Scientist: The target is an Lrp/AsnC family transcriptional regulator from Butyricicoccus.

Its sequence is: GFLMHRILQLLEQDARITPARIAKMLGMTEQEVKDSIRKYEQDDVILGYKAIVDWGKIKRDNVTALIEVRVRPQTGAGFDELAQRIYNHKQVVDMYLMSGSFDFTIIVNGRSLQEVSRFVSENLAPMENIISTSTHFVLKTYKNAGIAFNPIDEREDFRND

The starting minibinder is: DIEEEARRKARELLEAGDPNFELRFESPRGKTFTVSGRAEGENAEERAEAFVEFLLRLYRAFQ

This is the structural model for those sequences.
Amino acid sequence: GFLMHRILQLLEQDARITPARIAKMLGMTEQEVKDSIRKYEQDDVILGYKAIVDWGKIKRDNVTALIEVRVRPQTGAGFDELAQRIYNHKQVVDMYLMSGSFDFTIIVNGRSLQEVSRFVSENLAPMENIISTSTHFVLKTYKNAGIAFNPIDEREDFRND
Amino acid sequence: DIEEEARRKARELLEAGDPNFELRFESPRGKTFTVSGRAEGENAEERAEAFVEFLLRLYRAFQ
């Protein structure tokens, strides 16, 4: 049967892995791998590819905030419609419907605190179905999408080779 | 005056040595907004002012 979606697992670990290398690892032809990847993309199983960038390392301003949102009671379709209105803003990089005491968690990125402030004050808070927001600025990112921002340096002075 | 109150609270937190800020605004129509962050080190006052300005921006949007 299928290799239990092993191509997806390999791509999720390293999106730059080549079809040739996948083919060698899985005992497939390179063409079979390419066709499988294209089908995953066409079927929206693979939704996209993105680099994970630490903008702080190149001294470019980047501000991240976690926003907790409470909304008026909604049906499931109502939540989906409200979510779409929110995540279509370019500043939104993650959005989740939550269990518990608030309804959405929204992660936003901007070039400045002022940019995040404008998004919340102009685009989010005025929406009539939103009854509260709580904005928490991220002080430091340790890990995102499975990628550590400052992995342990194996060349530390105390290393015993 | 909400501006003065927000600035006074930020000053009190800085003077008490607590670097964590949580500023809250309730609009006339009952919406609530909270902004939280951390202001410590040599830029503590500048960061605290930035958080106060965030809260004021929310306040001005709901006048």

Where do they meet?

Colleague: Binder strand 2 pairs with the target strand from Ile131 to Phe137, while binder helix 2 lies against the target's Leu113, Ser117, Val120 and Ser121. Residues numbered 63 or below will always be the binder's. All structures and binding effects here are computed rather than measured.

Scientist: If Phe33 to Tyr, Ser36 to Asp and Leu58 to Ile were made, would binding suffer?

Colleague: Yes, predicted binding suffers. Originally, Phe33 rests on target Ala125, Ser36 hydrogen-bonds to His136, and Leu58 covers Val120 and Ser121. The variant cannot be placed reliably, so the cause is unclear.

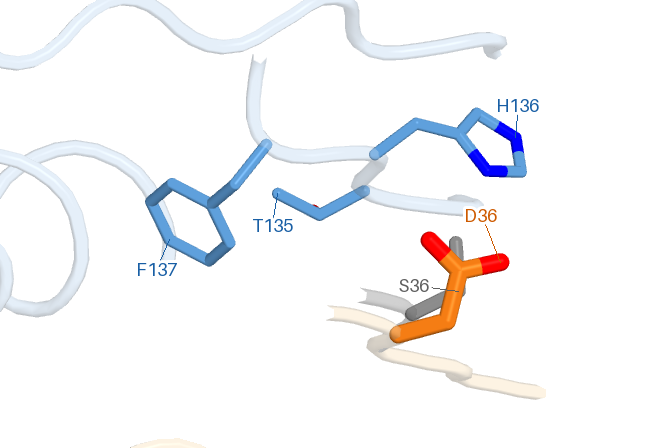
Ser36 to Asp beside target Thr135, His136 and Phe137, with the old side chain gray, the new one orange and target residues blue. Each close-up shows one of several predicted models, with close polar atoms joined by dashes; the text follows the consensus of the predictions, so the two can differ.

Scientist: Is it correct that the Phe54 to Val variant outperforms the starting design?

Colleague: No, it is predicted to underperform badly. Phe54 reaches from helix 2 to target Ser117, Val120, Thr135 and Phe137. Valine is probably too short to span that patch, though no dependable complex emerges to show it.

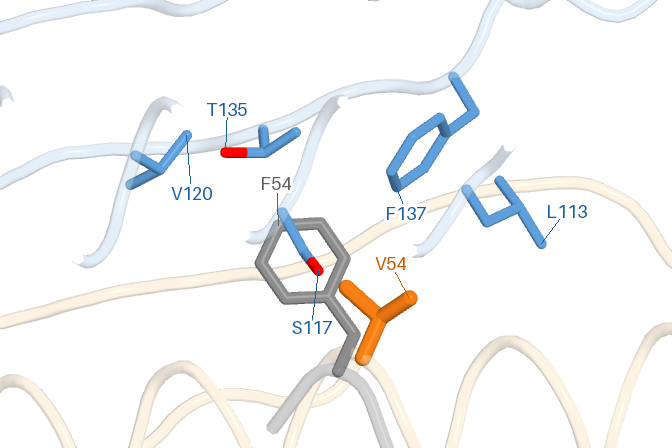
Phe54 to Val among target Leu113, Ser117, Val120, Thr135 and Phe137.

Scientist: Do Thr34 to Asn, Ser36 to Val and Arg38 to Glu bring a gain in affinity?

Colleague: No, they reduce predicted affinity. The original side chains line strand 2, meeting target Ser134, His136 and Leu139. Losing strand-friendly threonine might loosen the pairing, but the variant's placement is uncertain and the replacements cannot be separated.

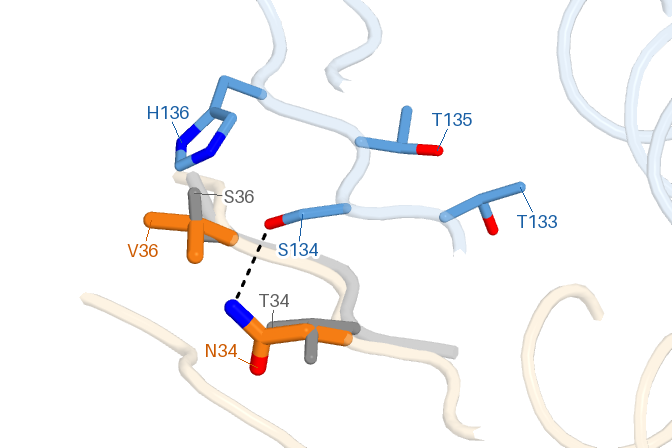
Thr34 to Asn and Ser36 to Val opposite target Thr133 through His136.

Scientist: Compared with the running best, still the starting design, does Phe62 to Ser improve binding?

Colleague: Yes, modelled binding improves, and this becomes the running best. Phe62, at the end of helix 2, lies against target Ala125 and Pro126, whereas serine makes no lasting contact. Binder Arg57 also stops packing against Ser117. These losses do not explain the gain.

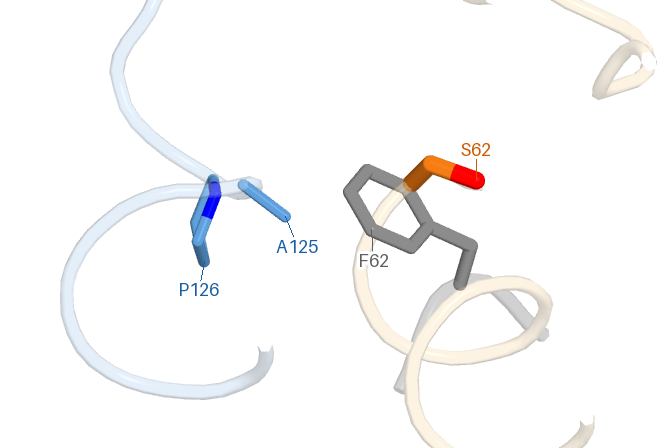
Phe62 to Ser near target Ala125 and Pro126.

Scientist: Would binding suffer with Ser36 to Phe, Ala50 to Glu and Arg57 to Ala?

Colleague: No, it is expected to improve, and all three carry forward. Phe36 trades a hydrogen bond to target His136 for packing against it. Glu50 keeps the Leu113 contact and adds a hydrogen bond to Gln114. Ala57 removes a positive charge near target Arg118, plausibly easing repulsion. Any of these could contribute.

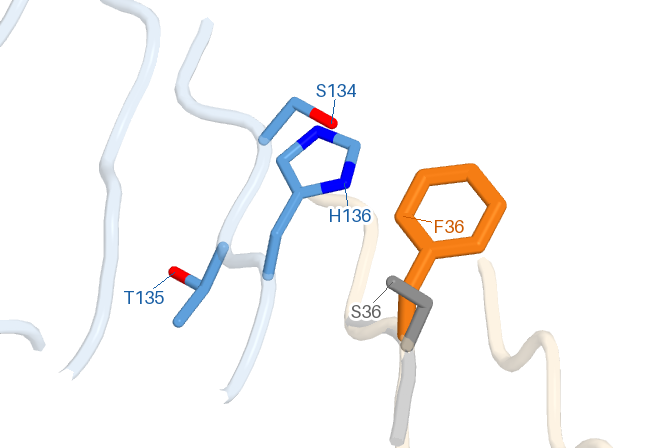
Ser36 to Phe beside target Ser134, Thr135 and His136.

Scientist: Does a variant with Thr32 to Arg, Phe33 to Leu, Glu50 to Gln and Phe51 to Val outperform the running best?

Colleague: No, its predicted binding is far worse, with no trustworthy bound arrangement. It removes two aromatic rings, Phe33 against target Ala125 and Thr133, and Phe51 against Leu113 and Phe137. Smaller side chains may cover those surfaces poorly.

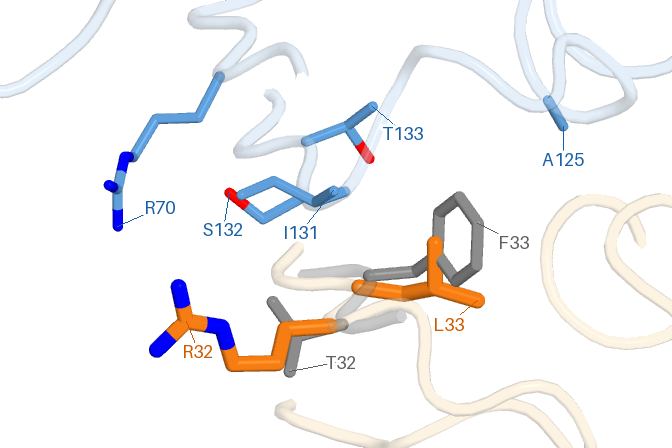
Thr32 to Arg and Phe33 to Leu near target Arg70, Ala125 and Ile131 through Thr133.

Scientist: Are Thr32 to Ile and Phe51 to Tyr a gain-of-affinity pair?

Colleague: Yes, computed affinity improves, and both are kept. Position 32 retains its backbone hydrogen bonds with target Ile131 and Thr133, and Tyr51 meets Leu113 and Phe137 as phenylalanine does. The contacts leave the gain unexplained.

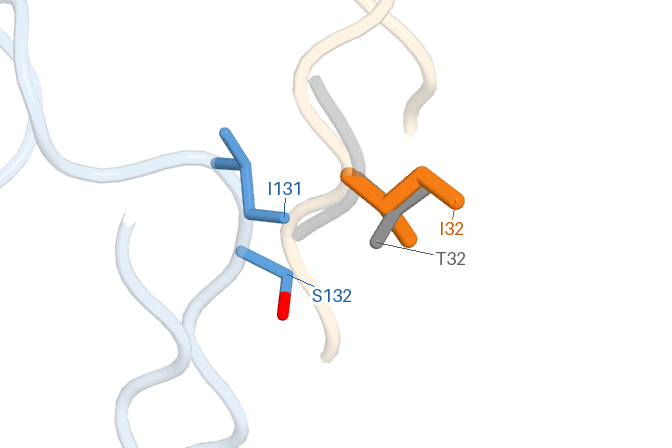
Thr32 to Ile beside target Ile131 and Ser132.

Scientist: Against the running best, is binding improved by Arg29 to Ser, Ile32 to Thr, Phe36 to Ser and Glu50 to Ala?

Colleague: No, predicted binding declines. The binder loop loses Arg29's salt bridge to target Glu128, and position 36 returns from packing against His136 to hydrogen-bonding with it. Either could matter, while positions 32 and 50 keep their contacts.

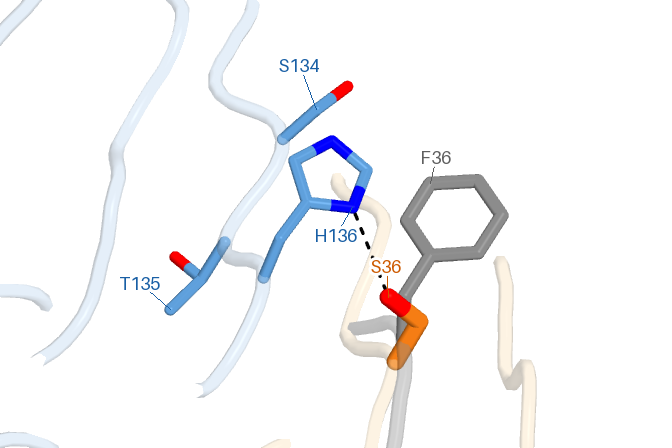
Phe36 to Ser beside target Ser134, Thr135 and His136.

Scientist: If Ala61 to Gly were made, would binding suffer?

Colleague: No, it is predicted to hold steady, so the running best stands. Alanine in helix 2 rests on target Ser121, which glycine only grazes. Binder Phe54 gains a contact with Val116, while others disappear, including Phe36's backbone bond to Phe137.

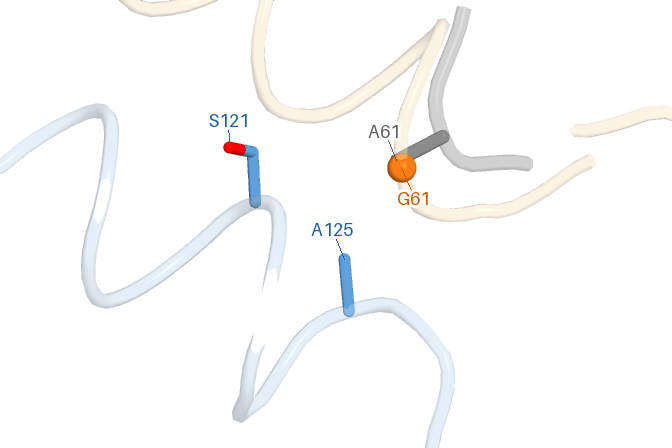
Ala61 to Gly near target Ser121 and Ala125.

Scientist: Is it correct that Gly30 to Ser, Phe36 to Ile, Tyr51 to Trp and Phe54 to Leu together outperform the running best?

Colleague: No, predicted binding falls sharply, and the variant finds no convincing placement. Tyr51 and Phe54 both lean on target Phe137. Enlarging one while shrinking the other may spoil that fit, although the strand replacements could also be responsible.

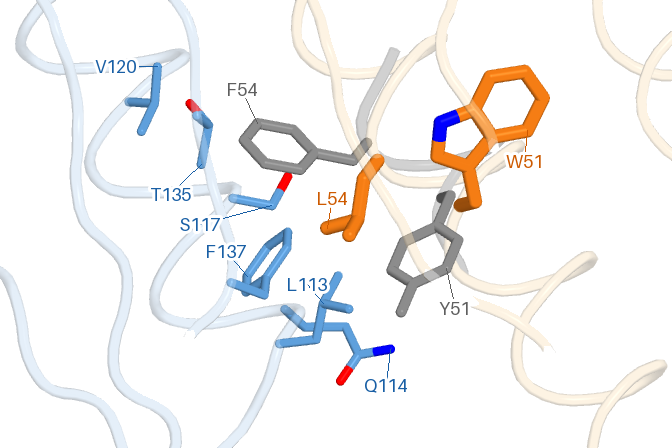
Phe54 to Leu and Tyr51 to Trp, overlaid on the earlier design's pose, near target Leu113, Ser117, Val120 and Phe137.

Scientist: Is Ile32 to Val a gain-of-affinity replacement?

Colleague: No, modelled affinity is essentially unchanged, and Ile32 stays. Both residues suit a strand and bond to target Ile131 and Thr133 through the backbone, so the extra carbon seems unimportant.

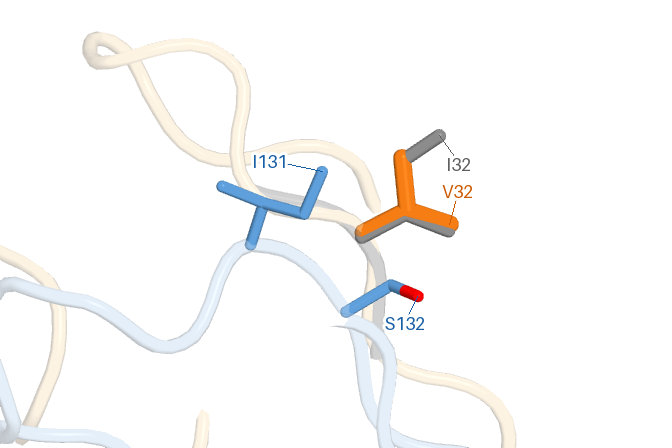
Ile32 to Val beside target Ile131 and Ser132.

Scientist: Compared with the running best, do Phe33 to Tyr, Glu50 to Lys and Phe54 to Met improve binding?

Colleague: No, computed binding declines steeply. All three keep their target neighbors, though binder Lys31 loses its hydrogen bond to the Ala125 backbone. Flexible methionine may fill Phe54's space less well than a ring, but the added hydroxyl and reversed charge are also candidates.

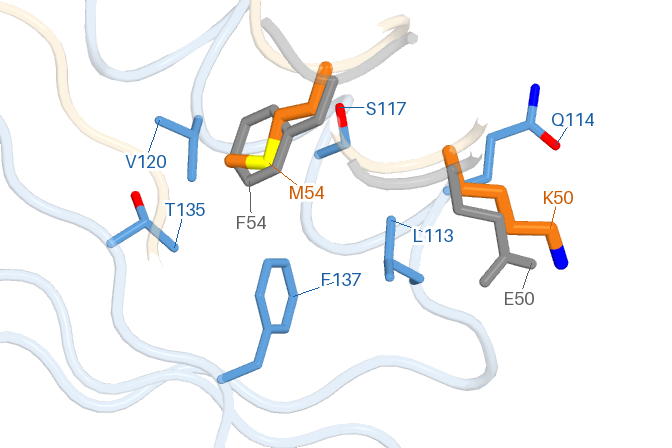
Phe54 to Met and Glu50 to Lys near target Leu113, Gln114, Val120 and Phe137.

Scientist: Would binding suffer with Arg38 to Gln and Tyr51 to Phe?

Colleague: Yes, it is predicted to suffer. Position 38 still meets target Leu139, position 51 still meets Leu113 and Phe137, and binder Val35 even gains contact with Phe137. Nothing there accounts for the decline.

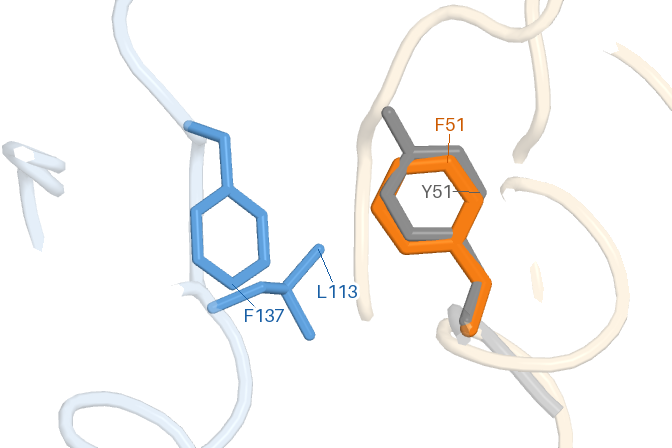
Tyr51 to Phe beside target Leu113 and Phe137.

Scientist: Does the variant with Phe36 to Asn, Arg38 to Tyr, Leu58 to Val and Ala61 to Gly outperform the running best?

Colleague: Yes, it is predicted to, and it becomes the running best. Asn36 still lies against target His136 and adds hydrogen bonds to Ser134 and the Thr135 backbone, so its amide seems suited to this polar stretch. Tyr38 takes over the Leu139 contact. Val58 keeps Val120 but leaves Ser121, which Gly61 only brushes. Binder Val35 and Phe54 gain contacts with Phe137 and Val116, respectively, while hydrogen bonds to the Phe137 and Ala125 backbones go. No single replacement can take the credit.

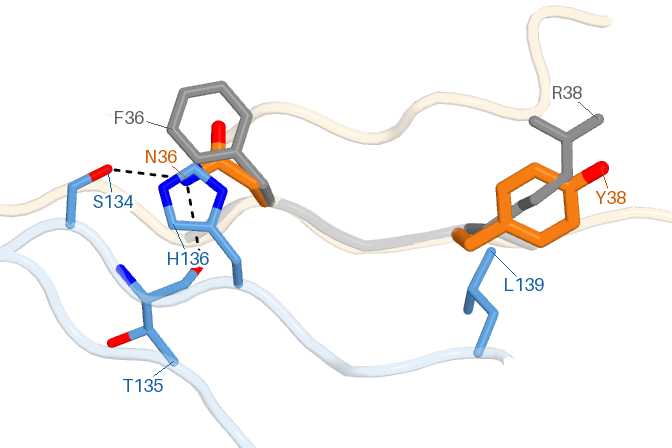
Phe36 to Asn and Arg38 to Tyr along target Ser134, Thr135, His136 and Leu139.

Scientist: Does Phe33 to Val raise affinity?

Colleague: No, it lowers predicted affinity. The ring reaches both Ala125 and Thr133 on the target, whereas valine scarcely reaches Thr133, and binder Val35 loses Phe137. Contacts gained by Lys31 and Ile32 apparently cannot make up for the missing bulk.

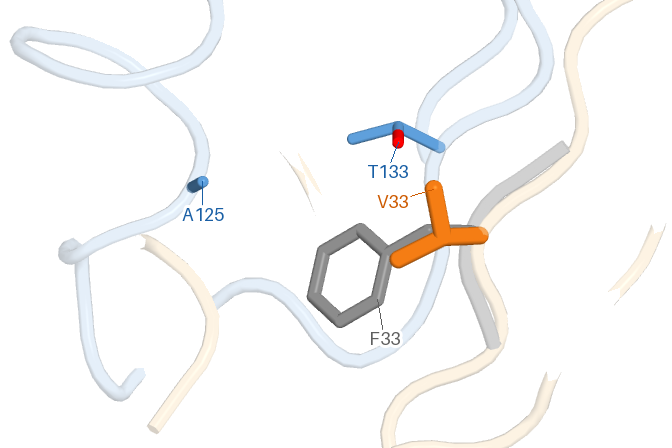
Phe33 to Val near target Ala125 and Thr133.

Scientist: Relative to the running best, do Asp1 to Ser and Arg29 to Lys improve binding?

Colleague: No, expected binding is on a par, and neither is kept. Position 1 has no stable target contact either way. Arg29 now only skims target Glu128, so there is probably little to lose when lysine lets go.

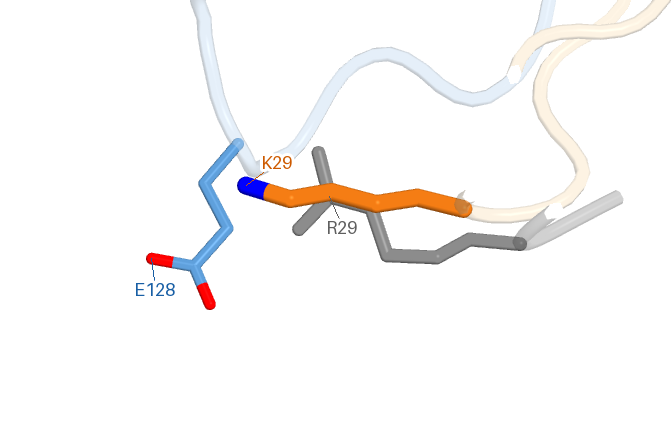
Arg29 to Lys near target Glu128.

Scientist: If Ile32 to Ser, Ala57 to Gln, Gly61 to Leu and Ser62 to Met were made, would binding suffer?

Colleague: Yes, predicted binding suffers greatly. The larger helix residues turn glancing contacts into packing against target Ser117, Ser121 and Ala125. However, binder Val58 loses Val120, Val35 loses Phe137, and Lys31 switches its hydrogen bond from Ile130 to Ala125. Added bulk may shift the helix, or Ser32 may weaken the strand despite keeping its backbone bonds.

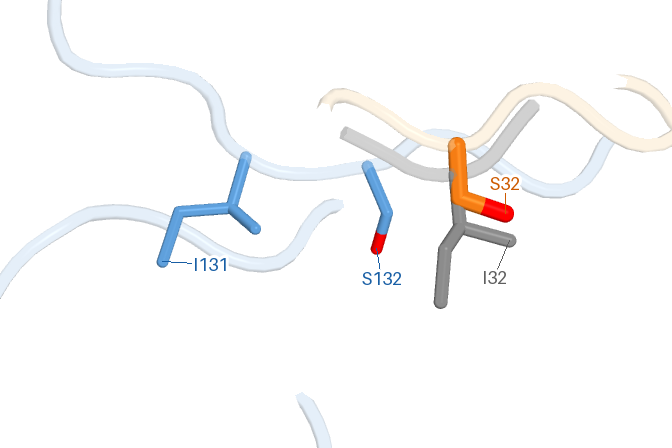
Ile32 to Ser beside target Ile131 and Ser132.

Scientist: Is it correct that Phe54 to Tyr outperforms the running best?

Colleague: No, it underperforms in the predictions. Tyrosine adds a hydrogen bond to target Thr135 but gives up Leu113 and Val120, and binder Val35 loses Phe137. Accommodating the hydroxyl seems to cost more hydrophobic packing than the bond repays.

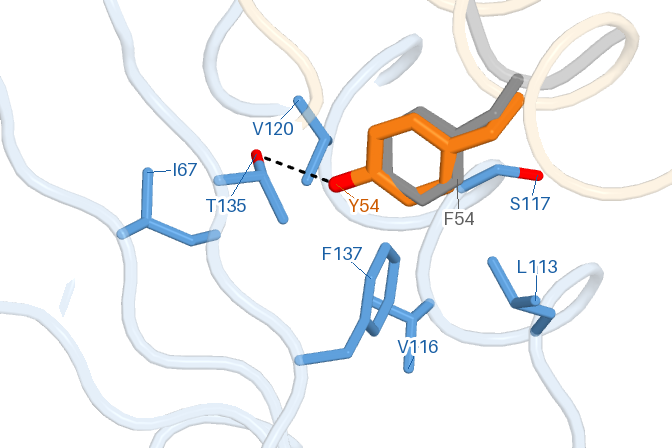
Phe54 to Tyr among target Leu113, Val116, Val120, Thr135 and Phe137.

Scientist: Is Ile32 to Thr a gain-of-affinity replacement?

Colleague: No, computed affinity is about the same, so Ile32 remains. The backbone bonds to target Ile131 and Thr133 persist. This hints that Tyr51 drives the earlier paired gain, although the surrounding design differs.

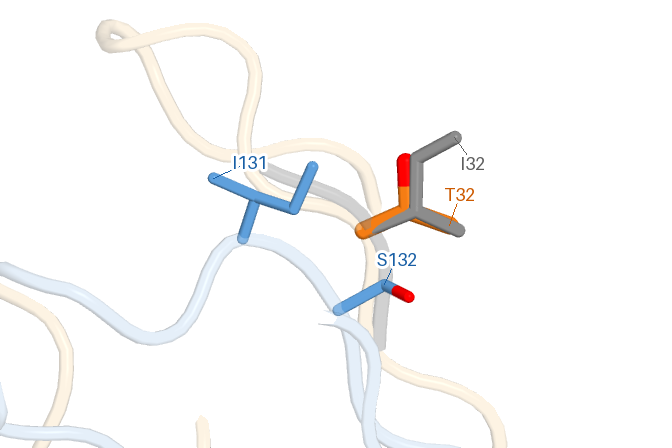
Ile32 to Thr beside target Ile131 and Ser132.

Scientist: Which design is best overall?

Colleague: The one that has acquired Ile32, Asn36, Tyr38, Glu50, Tyr51, Ala57, Val58, Gly61 and Ser62. It is predicted to bind far better than the start, with a confidently modelled interface.

Its sequence is: DIEEEARRKARELLEAGDPNFELRFESPRGKIFTVNGYAEGENAEERAEEYVEFLLAVYRGSQ

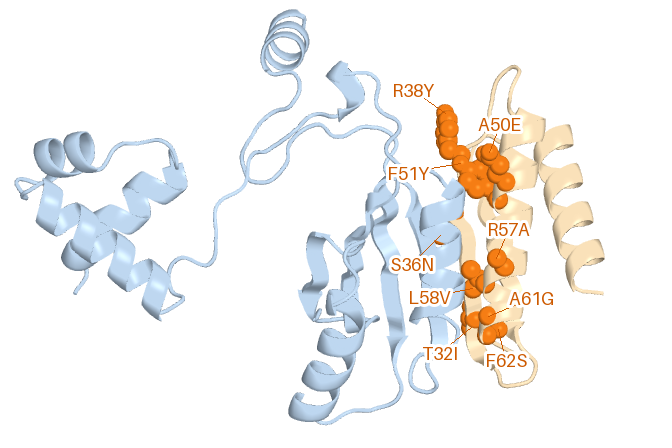
The final complex, with the target pale blue, the binder pale orange and side chains that differ from the start as orange spheres.

Scientist: What does this target want from a binder?

Colleague: The predictions favor a strand whose backbone at positions 32, 34 and 36 pairs with target Ile131, Thr133 and Thr135, with Lys31 bonding to the neighboring target loop. Isoleucine, valine and threonine all serve at 32. They also favor phenylalanine at 33, against Ala125 and Thr133, and especially at 54, between the target's helix and strand. Tyr51, Val35 and Val58 extend that packing over Leu113, Phe137 and Val120.

Tyr51, Asn36, Tyr38 and a small uncharged residue at 57 are favored only as parts of combinations, whereas serine beats phenylalanine at 62 on its own. The predictions argue against shrinking Phe33 or Phe54 to valine, adding a hydroxyl to Phe54 and, less certainly, crowding the end of helix 2 with large side chains.